# Nanobody mutations against ribosomal protein bS6

Target, small ribosomal subunit protein bS6: MDRFYEVMFIVRPDLAEEEVDKIIASLEQTVTNGGGTIRSTEKMGRRKLAYLVRKFSEGNYILLTVDADGPLVAELERRLRVTEQVIKFITVRMDEEEKRLNKIKAIRASRTKVSDQPAAVEAAEAPAAPAAQEESAPASA

Starting nanobody, numbered sequentially: QLQLVESGGGLVQAGGSMRLSCAASRNNKFPIMGWHRQAPGKQRELVAKIWVKGAYYADSVKGRFTISRDNTKNTVYLQMNSLKVEDTAVYYCAAFDAGFFEYYWGQGTQVTVSS

Backbone model:
């Protein structure tokens, strides 16, 4: 069953445009080969981070908007994790935000340590959190 | 604390218009801003999003709703025209903070469309 996802990732700022395009193309191919659909691909430009991520203070931000099932998103996350040039990524399920928020509230009611979850609970890689921790994005975490 | 504050909701008759606004409490950089809605008994759904060079609209609102933003005020707007009873929902603002690399959500504003 396909769902609507955003897959946002940052590549190292020192990559040539051709290298960035190859990474994007590889991920787009993964989506289409897995039976998903690319709604859009957006190069959002070079942007600064609030903190260092893998020794970088900025990177090139890319957004993929896709229709995919859970196993396909898991494969995308796996590929992002092993792509050395990708320094950070997040996946956001745009049509289940409330379900994940309710799960987080249930965990807090049971006195679990919410701070042990990544800030982007549905991201495959947790950011280096700033000192002031807000409620993280909806989770598969 | 970053907060997103929605305004402009309320009661409107079918065929009418309404404009929602969402302002961030801090001057963070948001490359993506958008609107979601949740109707009674349904899952939350994306209504519209706006990027630097583009916008997305759900099929159910294309041609009736327009998303726009004022980057100087860190504010996103949703102009809703030709409203239908089916548009009745709580509308939530969402914004992606590039620096912290995470989404923030507003608490929502009720829009009720009466026939």
């Amino acid at each position: 069953m396909d769902r609507f996802y955003e897959v946002m990732f940052i590549v190292r700022p020192d990559l040539a445009e051709e290298e960035v395009d190859k990474i994007i193309a590889s991920l787009e191919q993964t989506v289409t080969n897995g039976g998903g659909t690319i709604r859009s691909t957006e190069k959002m430009g070079r942007r600064k981070l609030a903190y260092l991520v893998r020794k970088f203070s900025e990177g090139n931000y890319i957004l993929l908007t896709v229709d995919a099932d859970g196993p396909l998103v898991a494969e995308l996350e796996r590929r992002l994790r092993v792509t050395e040039q990708v320094i950070k990524f997040i996946t956001v399920r745009m049509d289940e935000e409330e379900k994940r928020l309710n799960k987080i509230k249930a965990i807090r009611a049971s006195r679990t340590k919410v701070s042990d979850q990544p800030a982007a609970v549905e991201a495959a890689e947790a950011p280096a959190a700033p000192a002031a921790q807000e409620e993280s994005a909806p989770a598969s975490a | 604390q970053l907060q997103l504050v929605e305004s402009g909701g309320g009661l409107v008759q079918a065929g009418g218009s309404m404009r929602l606004s969402c302002a961030a409490s801090r001057n963070n950089k948001f490359p993506i801003m958008g609107w979601h809605r949740q109707a009674p008994g349904k899952q939350r759904e994306l209504v519209a999003k706006i990027w630097v060079k583009g916008a997305y609209y759900a099929d159910s609102v294309k041609g009736r709703f327009t998303i726009s933003r004022d980057n100087t005020k860190n504010t996103v707007y949703l102009q809703m025209n030709s409203l239908k009873v089916e548009d009745t929902a709580v509308y939530y603002c969402a914004a992606f903070d590039a620096g912290f690399f995470e989404y923030y959500w507003g608490q929502g504003t009720q829009v009720t469309v009466s026939s």

None of these binders has been made or tested, so all structures and outcomes are computed predictions.

## Round 1

Binder Phe96 touches target Met8, while Phe100 rests on target Ala50 and Tyr51, forming a backbone hydrogen bond with the latter. Would the F96Y/F100I variant be preferred over the start?

Prediction: No, the start is expected to bind far better. The variant has no reliable pose. A buried hydroxyl at 96 or the missing ring at 100 could be responsible.

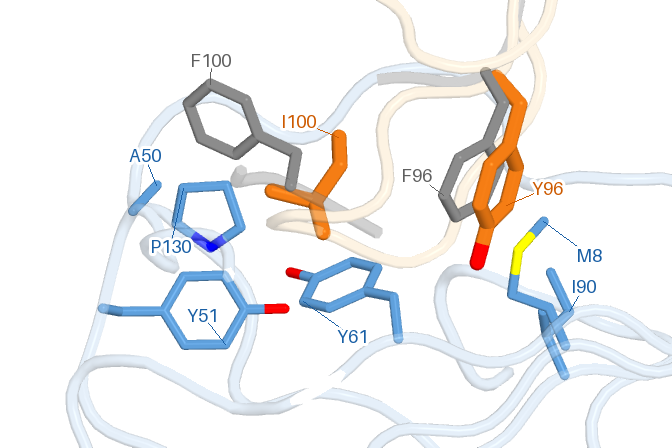
F96Y and F100I on the earlier pose near target Met8, Ala50 and Tyr51, with old side chains gray, new ones orange and target residues blue. The close-ups each come from a single predicted structure, whose polar contacts are dashed; the text goes by what most predictions agree on, which may be fewer bonds.

## Round 2

Binder Ile32 contacts target Met8, and Lys49 forms a salt bridge with target Glu6 while touching Met94. True or false: I32N with K49A would boost predicted affinity.

Prediction: False; modelled affinity falls sharply. No dependable complex emerges, perhaps because a hydrophobic contact and a charge pair disappear together.

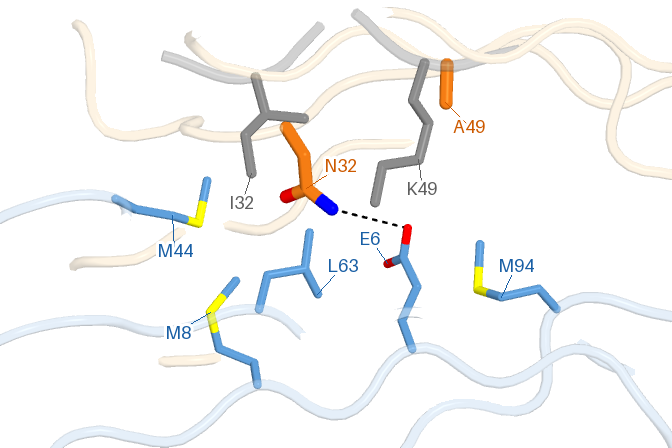
I32N and K49A near target Glu6, Met8 and Met94.

## Round 3

Binder Lys49 pairs with target Glu6, and Phe101 in CDR3 nestles among target Met8, Ile10, Tyr61, Lys88, Phe89 and Ile90. Following K49R and F101K, how does the binder compare with the running best?

Prediction: It is expected to bind far worse, and its placement is uncertain. Arginine preserves the charge at 49, so the likelier culprit is lysine entering a largely hydrophobic patch.

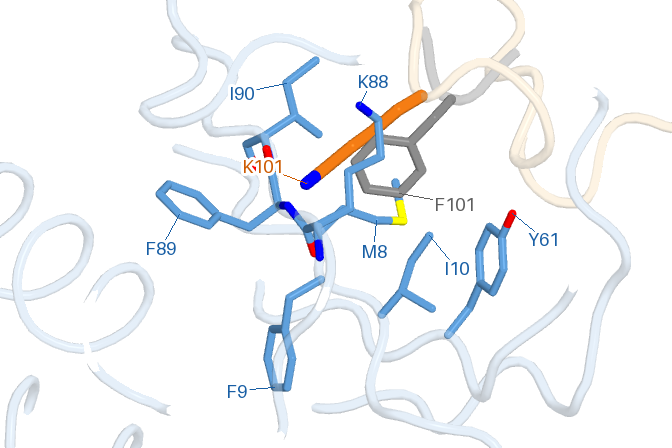
F101K on the earlier pose, among target Met8, Ile10, Tyr61 and Ile90.

## Round 4

Binder Ala55 in CDR2 has no lasting target contact, while Phe100 in CDR3 lies against target Ala50 and Tyr51. How do A55T and F100Y change predicted affinity?

Prediction: They probably raise it, and both carry forward. Tyr100 keeps the same contacts and Thr55 gains none, but the pose shifts and binder Trp51 hydrogen-bonds to target Glu6. The benefit may be indirect, and neither mutation can claim it alone.

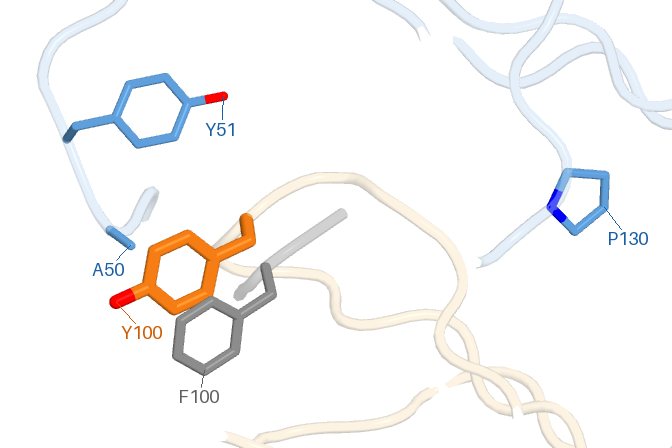
F100Y beside target Ala50 and Tyr51.

## Round 5

Binder Trp51 touches target Leu63 and Thr65, binder Tyr103 touches target Val92, and both hydrogen-bond to target Glu6. Rate W51H with Y103V: helps, hurts, or neutral?

Prediction: Hurts greatly, leaving no trustworthy pose. The smaller side chains probably cover less of the target's sheet, and valine cannot replace the tyrosine hydroxyl.

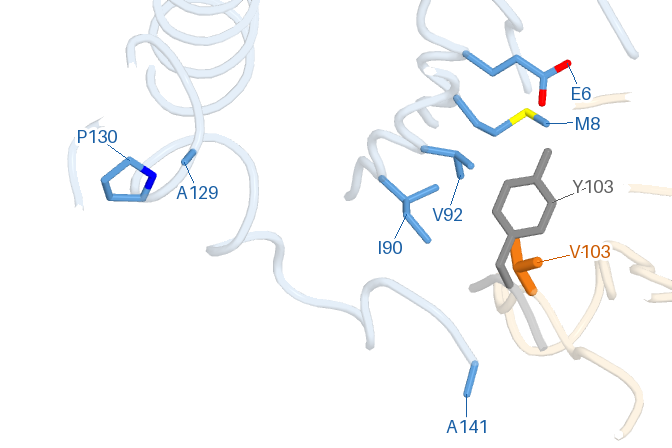
Y103V near target Glu6 and Val92.

## Round 6

Neither binder Asn28 in CDR1 nor Glu102 in CDR3 steadily contacts the target. Would the N28A/E102Q variant be preferred over the running best?

Prediction: No; the two are expected to bind about equally, so the running best stays. Ala28 remains free and Gln102 grazes target Val121. As the pose shifts, binder Ile32 reaches target Met44 and Tyr100 loses its backbone hydrogen bond. Both mutated positions seem peripheral.

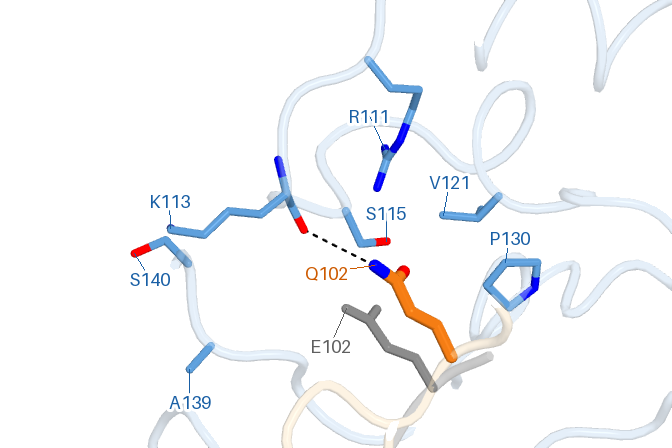
E102Q near target Val121.

## Round 7

Binder Gly99 in CDR3 hydrogen-bonds to target Ala50, backbone to backbone, while Glu102 has no steady partner. True or false: G99M with E102A would boost predicted affinity.

Prediction: False; computed affinity drops steeply. Met99 keeps the bond and adds packing against target Leu49 and Ala50, and Ala102 stays free. However, the binder moves and Tyr100 loses its backbone hydrogen bond. The loop may need glycine's flexibility.

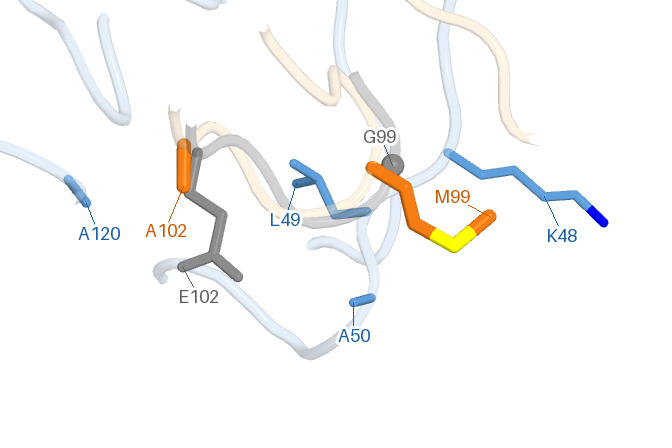
G99M and E102A with target Lys48, Leu49 and Ala50, the old binder overlaid on the new pose.

## Round 8

In CDR3, Tyr100 meets target Ala50 and Tyr51, and Tyr103 meets target Glu6 and Val92. Following Y100D and Y103I, how does the binder compare with the running best?

Prediction: Its modelled binding is far worse, with no convincing pose. Losing two aromatic surfaces and the hydrogen bond to Glu6 is a plausible cause.

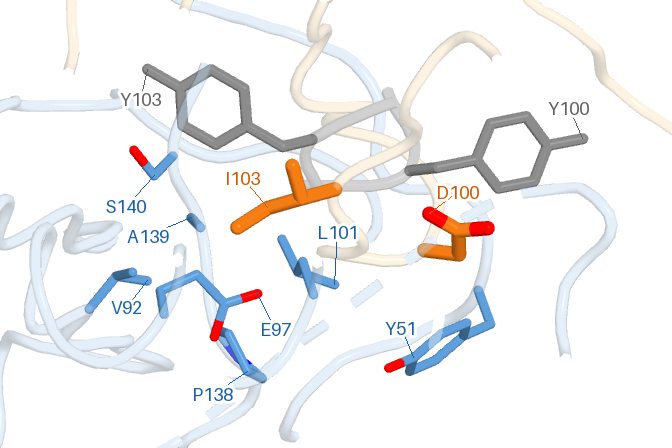
Y100D and Y103I with target Tyr51 and Val92.

## Round 9

Binder Tyr56 in CDR2 leans on target Phe4, and Phe101 fills the patch around target Met8 and Ile90. How do Y56F and F101Y change predicted affinity?

Prediction: They probably lower it greatly, and the binder cannot be placed reliably. The hydrophobic patch may reject even one added hydroxyl, although the hydroxyl removed at 56 could also matter.

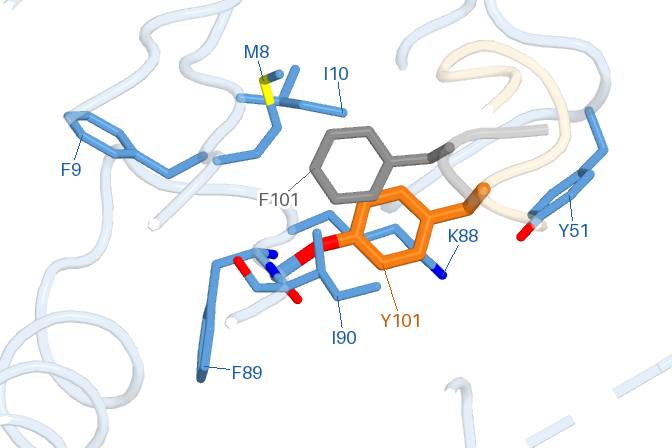
F101Y among target Met8, Ile10, Phe89 and Ile90.

## Round 10

Binder Lys29 in CDR1 has no steady contact, while Trp51 in CDR2 hydrogen-bonds to target Glu6 and touches Leu63 and Thr65. Rate K29D with W51F: helps, hurts, or neutral?

Prediction: Helps, and the variant becomes the running best. Asp29 forms a salt bridge with target Arg47, while Phe51 retains only the Leu63 contact. In the shifted pose, binder Lys49 leaves target Met94 and Tyr100 loses its backbone hydrogen bond. The new charge pair may outweigh these losses, but neither mutation is assessed alone.

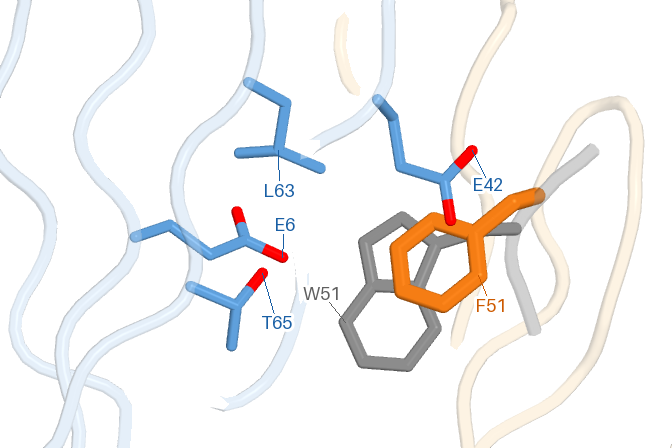
W51F near target Glu6, Leu63 and Thr65.

## Round 11

Binder Val52 in CDR2 brushes target Met44 and Arg47, and Gly99 bonds to the backbone of target Ala50. Would the V52W/G99D variant be preferred over the running best?

Prediction: No, the running best is expected to bind far better. Trp52 lies against target Glu42 and Met44, Asp99 keeps the backbone bond, and CDR3 gains contacts. However, binder Leu46 and Tyr56 lose target Met94 and Phe4, respectively. Bulk at 52 or a side chain at 99 may force an unfavorable shift.

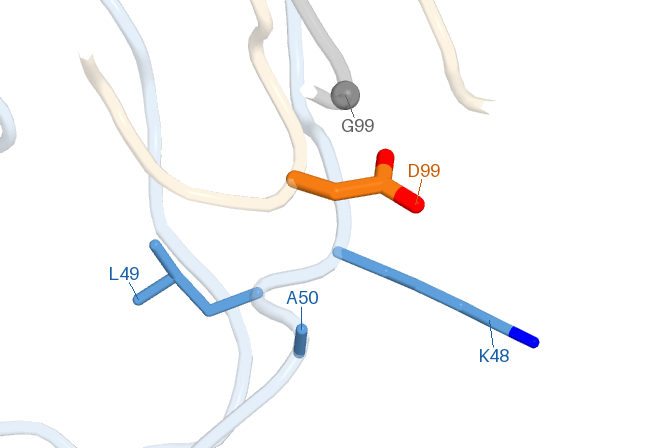
G99D beside target Lys48, Leu49 and Ala50.

## Round 12

Binder Pro31 in CDR1 sits against target Met44 and Arg47, and Tyr56 against target Phe4. True or false: P31K with Y56R would boost predicted affinity.

Prediction: False; expected affinity plunges, and no reliable pose remains. Lys31 may repel target Arg47, while Arg56 gives up packing between aromatic rings.

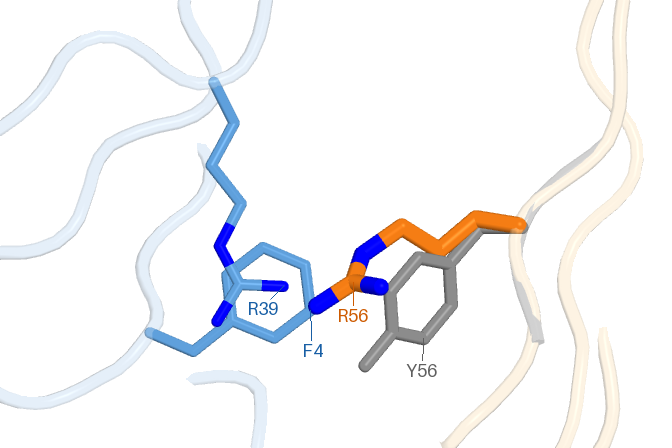
Y56R on the earlier pose, near target Phe4 and Arg39.

## Round 13

Binder Phe30 in CDR1 has no lasting contact, and Phe51 touches target Leu63. Following F30I and F51Y, how does the binder compare with the running best?

Prediction: It is expected to bind better, and both mutations are kept. Binder Tyr51 retains the Leu63 contact while touching and hydrogen-bonding to target Glu6. The pose shifts and binder Lys49 regains target Met94. The hydroxyl plausibly helps, though Ile30, also without steady contacts, could contribute indirectly.

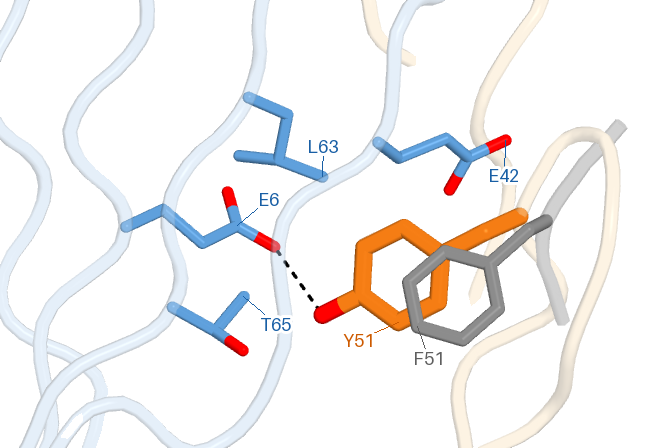
F51Y near target Glu6, Leu63 and Thr65.

## Round 14

Binder Tyr56 contacts target Phe4, while Tyr103 hydrogen-bonds to target Glu6 and covers Val92. How do Y56W and Y103S change predicted affinity?

Prediction: They probably lower it. Trp56 still meets Phe4 and binder Tyr100 regains its backbone hydrogen bond, but Ser103 trades both of the tyrosine's partners for target Pro138. Serine seems too short to span Glu6 and Val92.

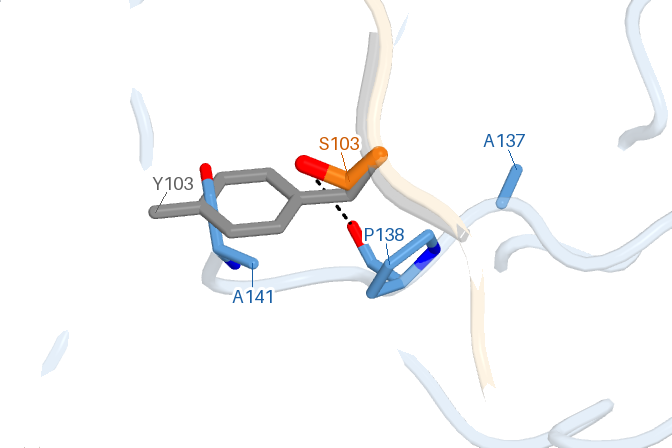
Y103S near target Pro138, with the old binder overlaid on the new pose.

## Round 15

In CDR3, Ala98 touches target Tyr61 and hydrogen-bonds to it through the backbone, while Gly99 bonds to target Ala50. Rate A98Y with G99Y: helps, hurts, or neutral?

Prediction: Hurts greatly. Both bonds survive, Tyr98 adds target Met44 and Arg47, and Tyr99 lies along target Lys48 to Ala50. Yet binder Pro31 loses target Arg47, and Tyr100 loses target Tyr51. The added rings may crowd out better contacts.

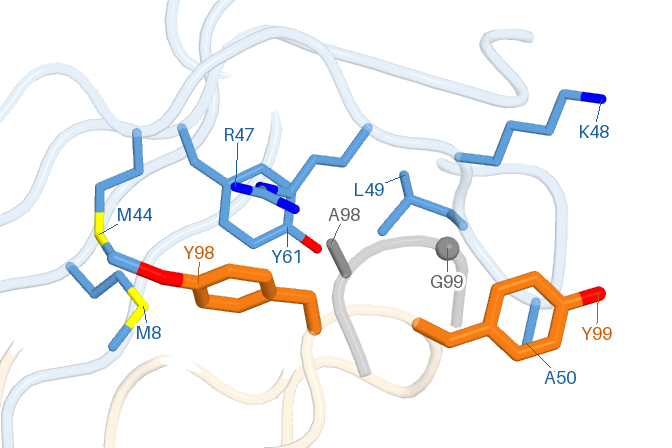
A98Y and G99Y with target Met44, Arg47, Ala50 and Tyr61.

## Round 16

Binder Ile32 in CDR1 touches target Met44, and Tyr100 covers target Ala50 and Tyr51. Would the I32R/Y100Q variant be preferred over the running best?

Prediction: No, the running best is modelled to bind far better. The variant lacks a dependable pose, probably because charged and polar side chains replace hydrophobic packing.

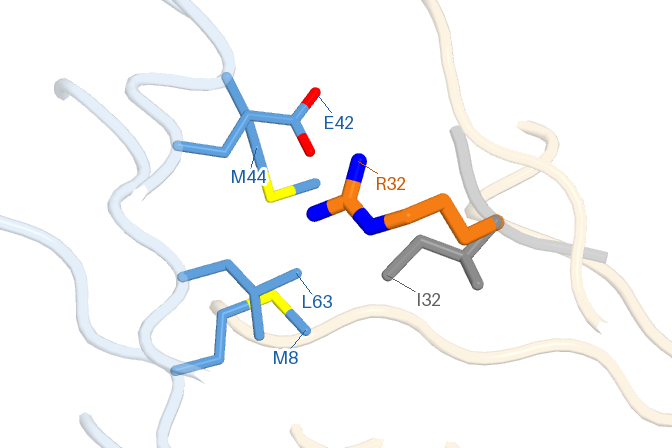
I32R on the earlier pose, near target Met8, Met44 and Leu63.

## What this target wants

The best design overall comes from round 13. It differs from the start by K29D, F30I, W51Y, A55T and F100Y, and is predicted to bind far better.

Its sequence: QLQLVESGGGLVQAGGSMRLSCAASRNNDIPIMGWHRQAPGKQRELVAKIYVKGTYYADSVKGRFTISRDNTKNTVYLQMNSLKVEDTAVYYCAAFDAGYFEYYWGQGTQVTVSS

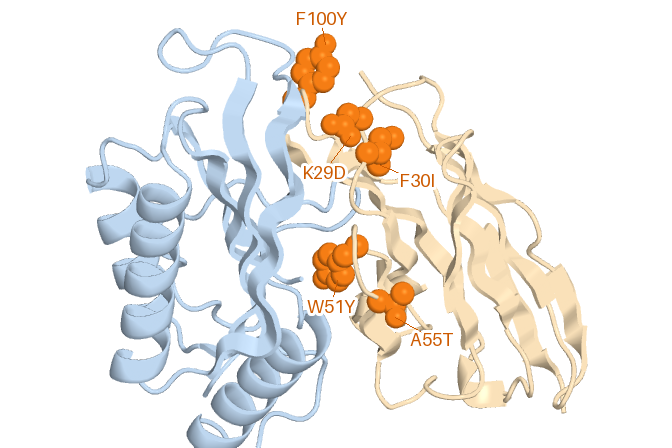
The final complex, with the target pale blue, the binder pale orange and side chains that differ from the start as orange spheres.

The predictions favor an aromatic CDR3. Binder Phe101 fills the hydrophobic patch around target Met8, Ile10, Tyr61 and Ile90, with Phe96 alongside. Binder Tyr100 covers the target's loop at Ala50 and Tyr51, while small Ala98 and Gly99 supply backbone hydrogen bonds.

They also favor surrounding target Glu6 with a positive charge from binder Lys49 and hydroxyls from binder Tyr51 and Tyr103, whose rings cover target Leu63 and Val92. Elsewhere, acidic Asp29 suits target Arg47, nonpolar Pro31 and Ile32 suit target Met44, and aromatic Tyr56 suits target Phe4.

They disfavor charge or added polarity at binder positions 32 and 101, loss of the ring at 100 or 103, and positive charge at 31 and 56. Every replacement of Gly99 also fares poorly, even when contacts are added. Because all mutations come in pairs, these preferences for individual positions remain inferences.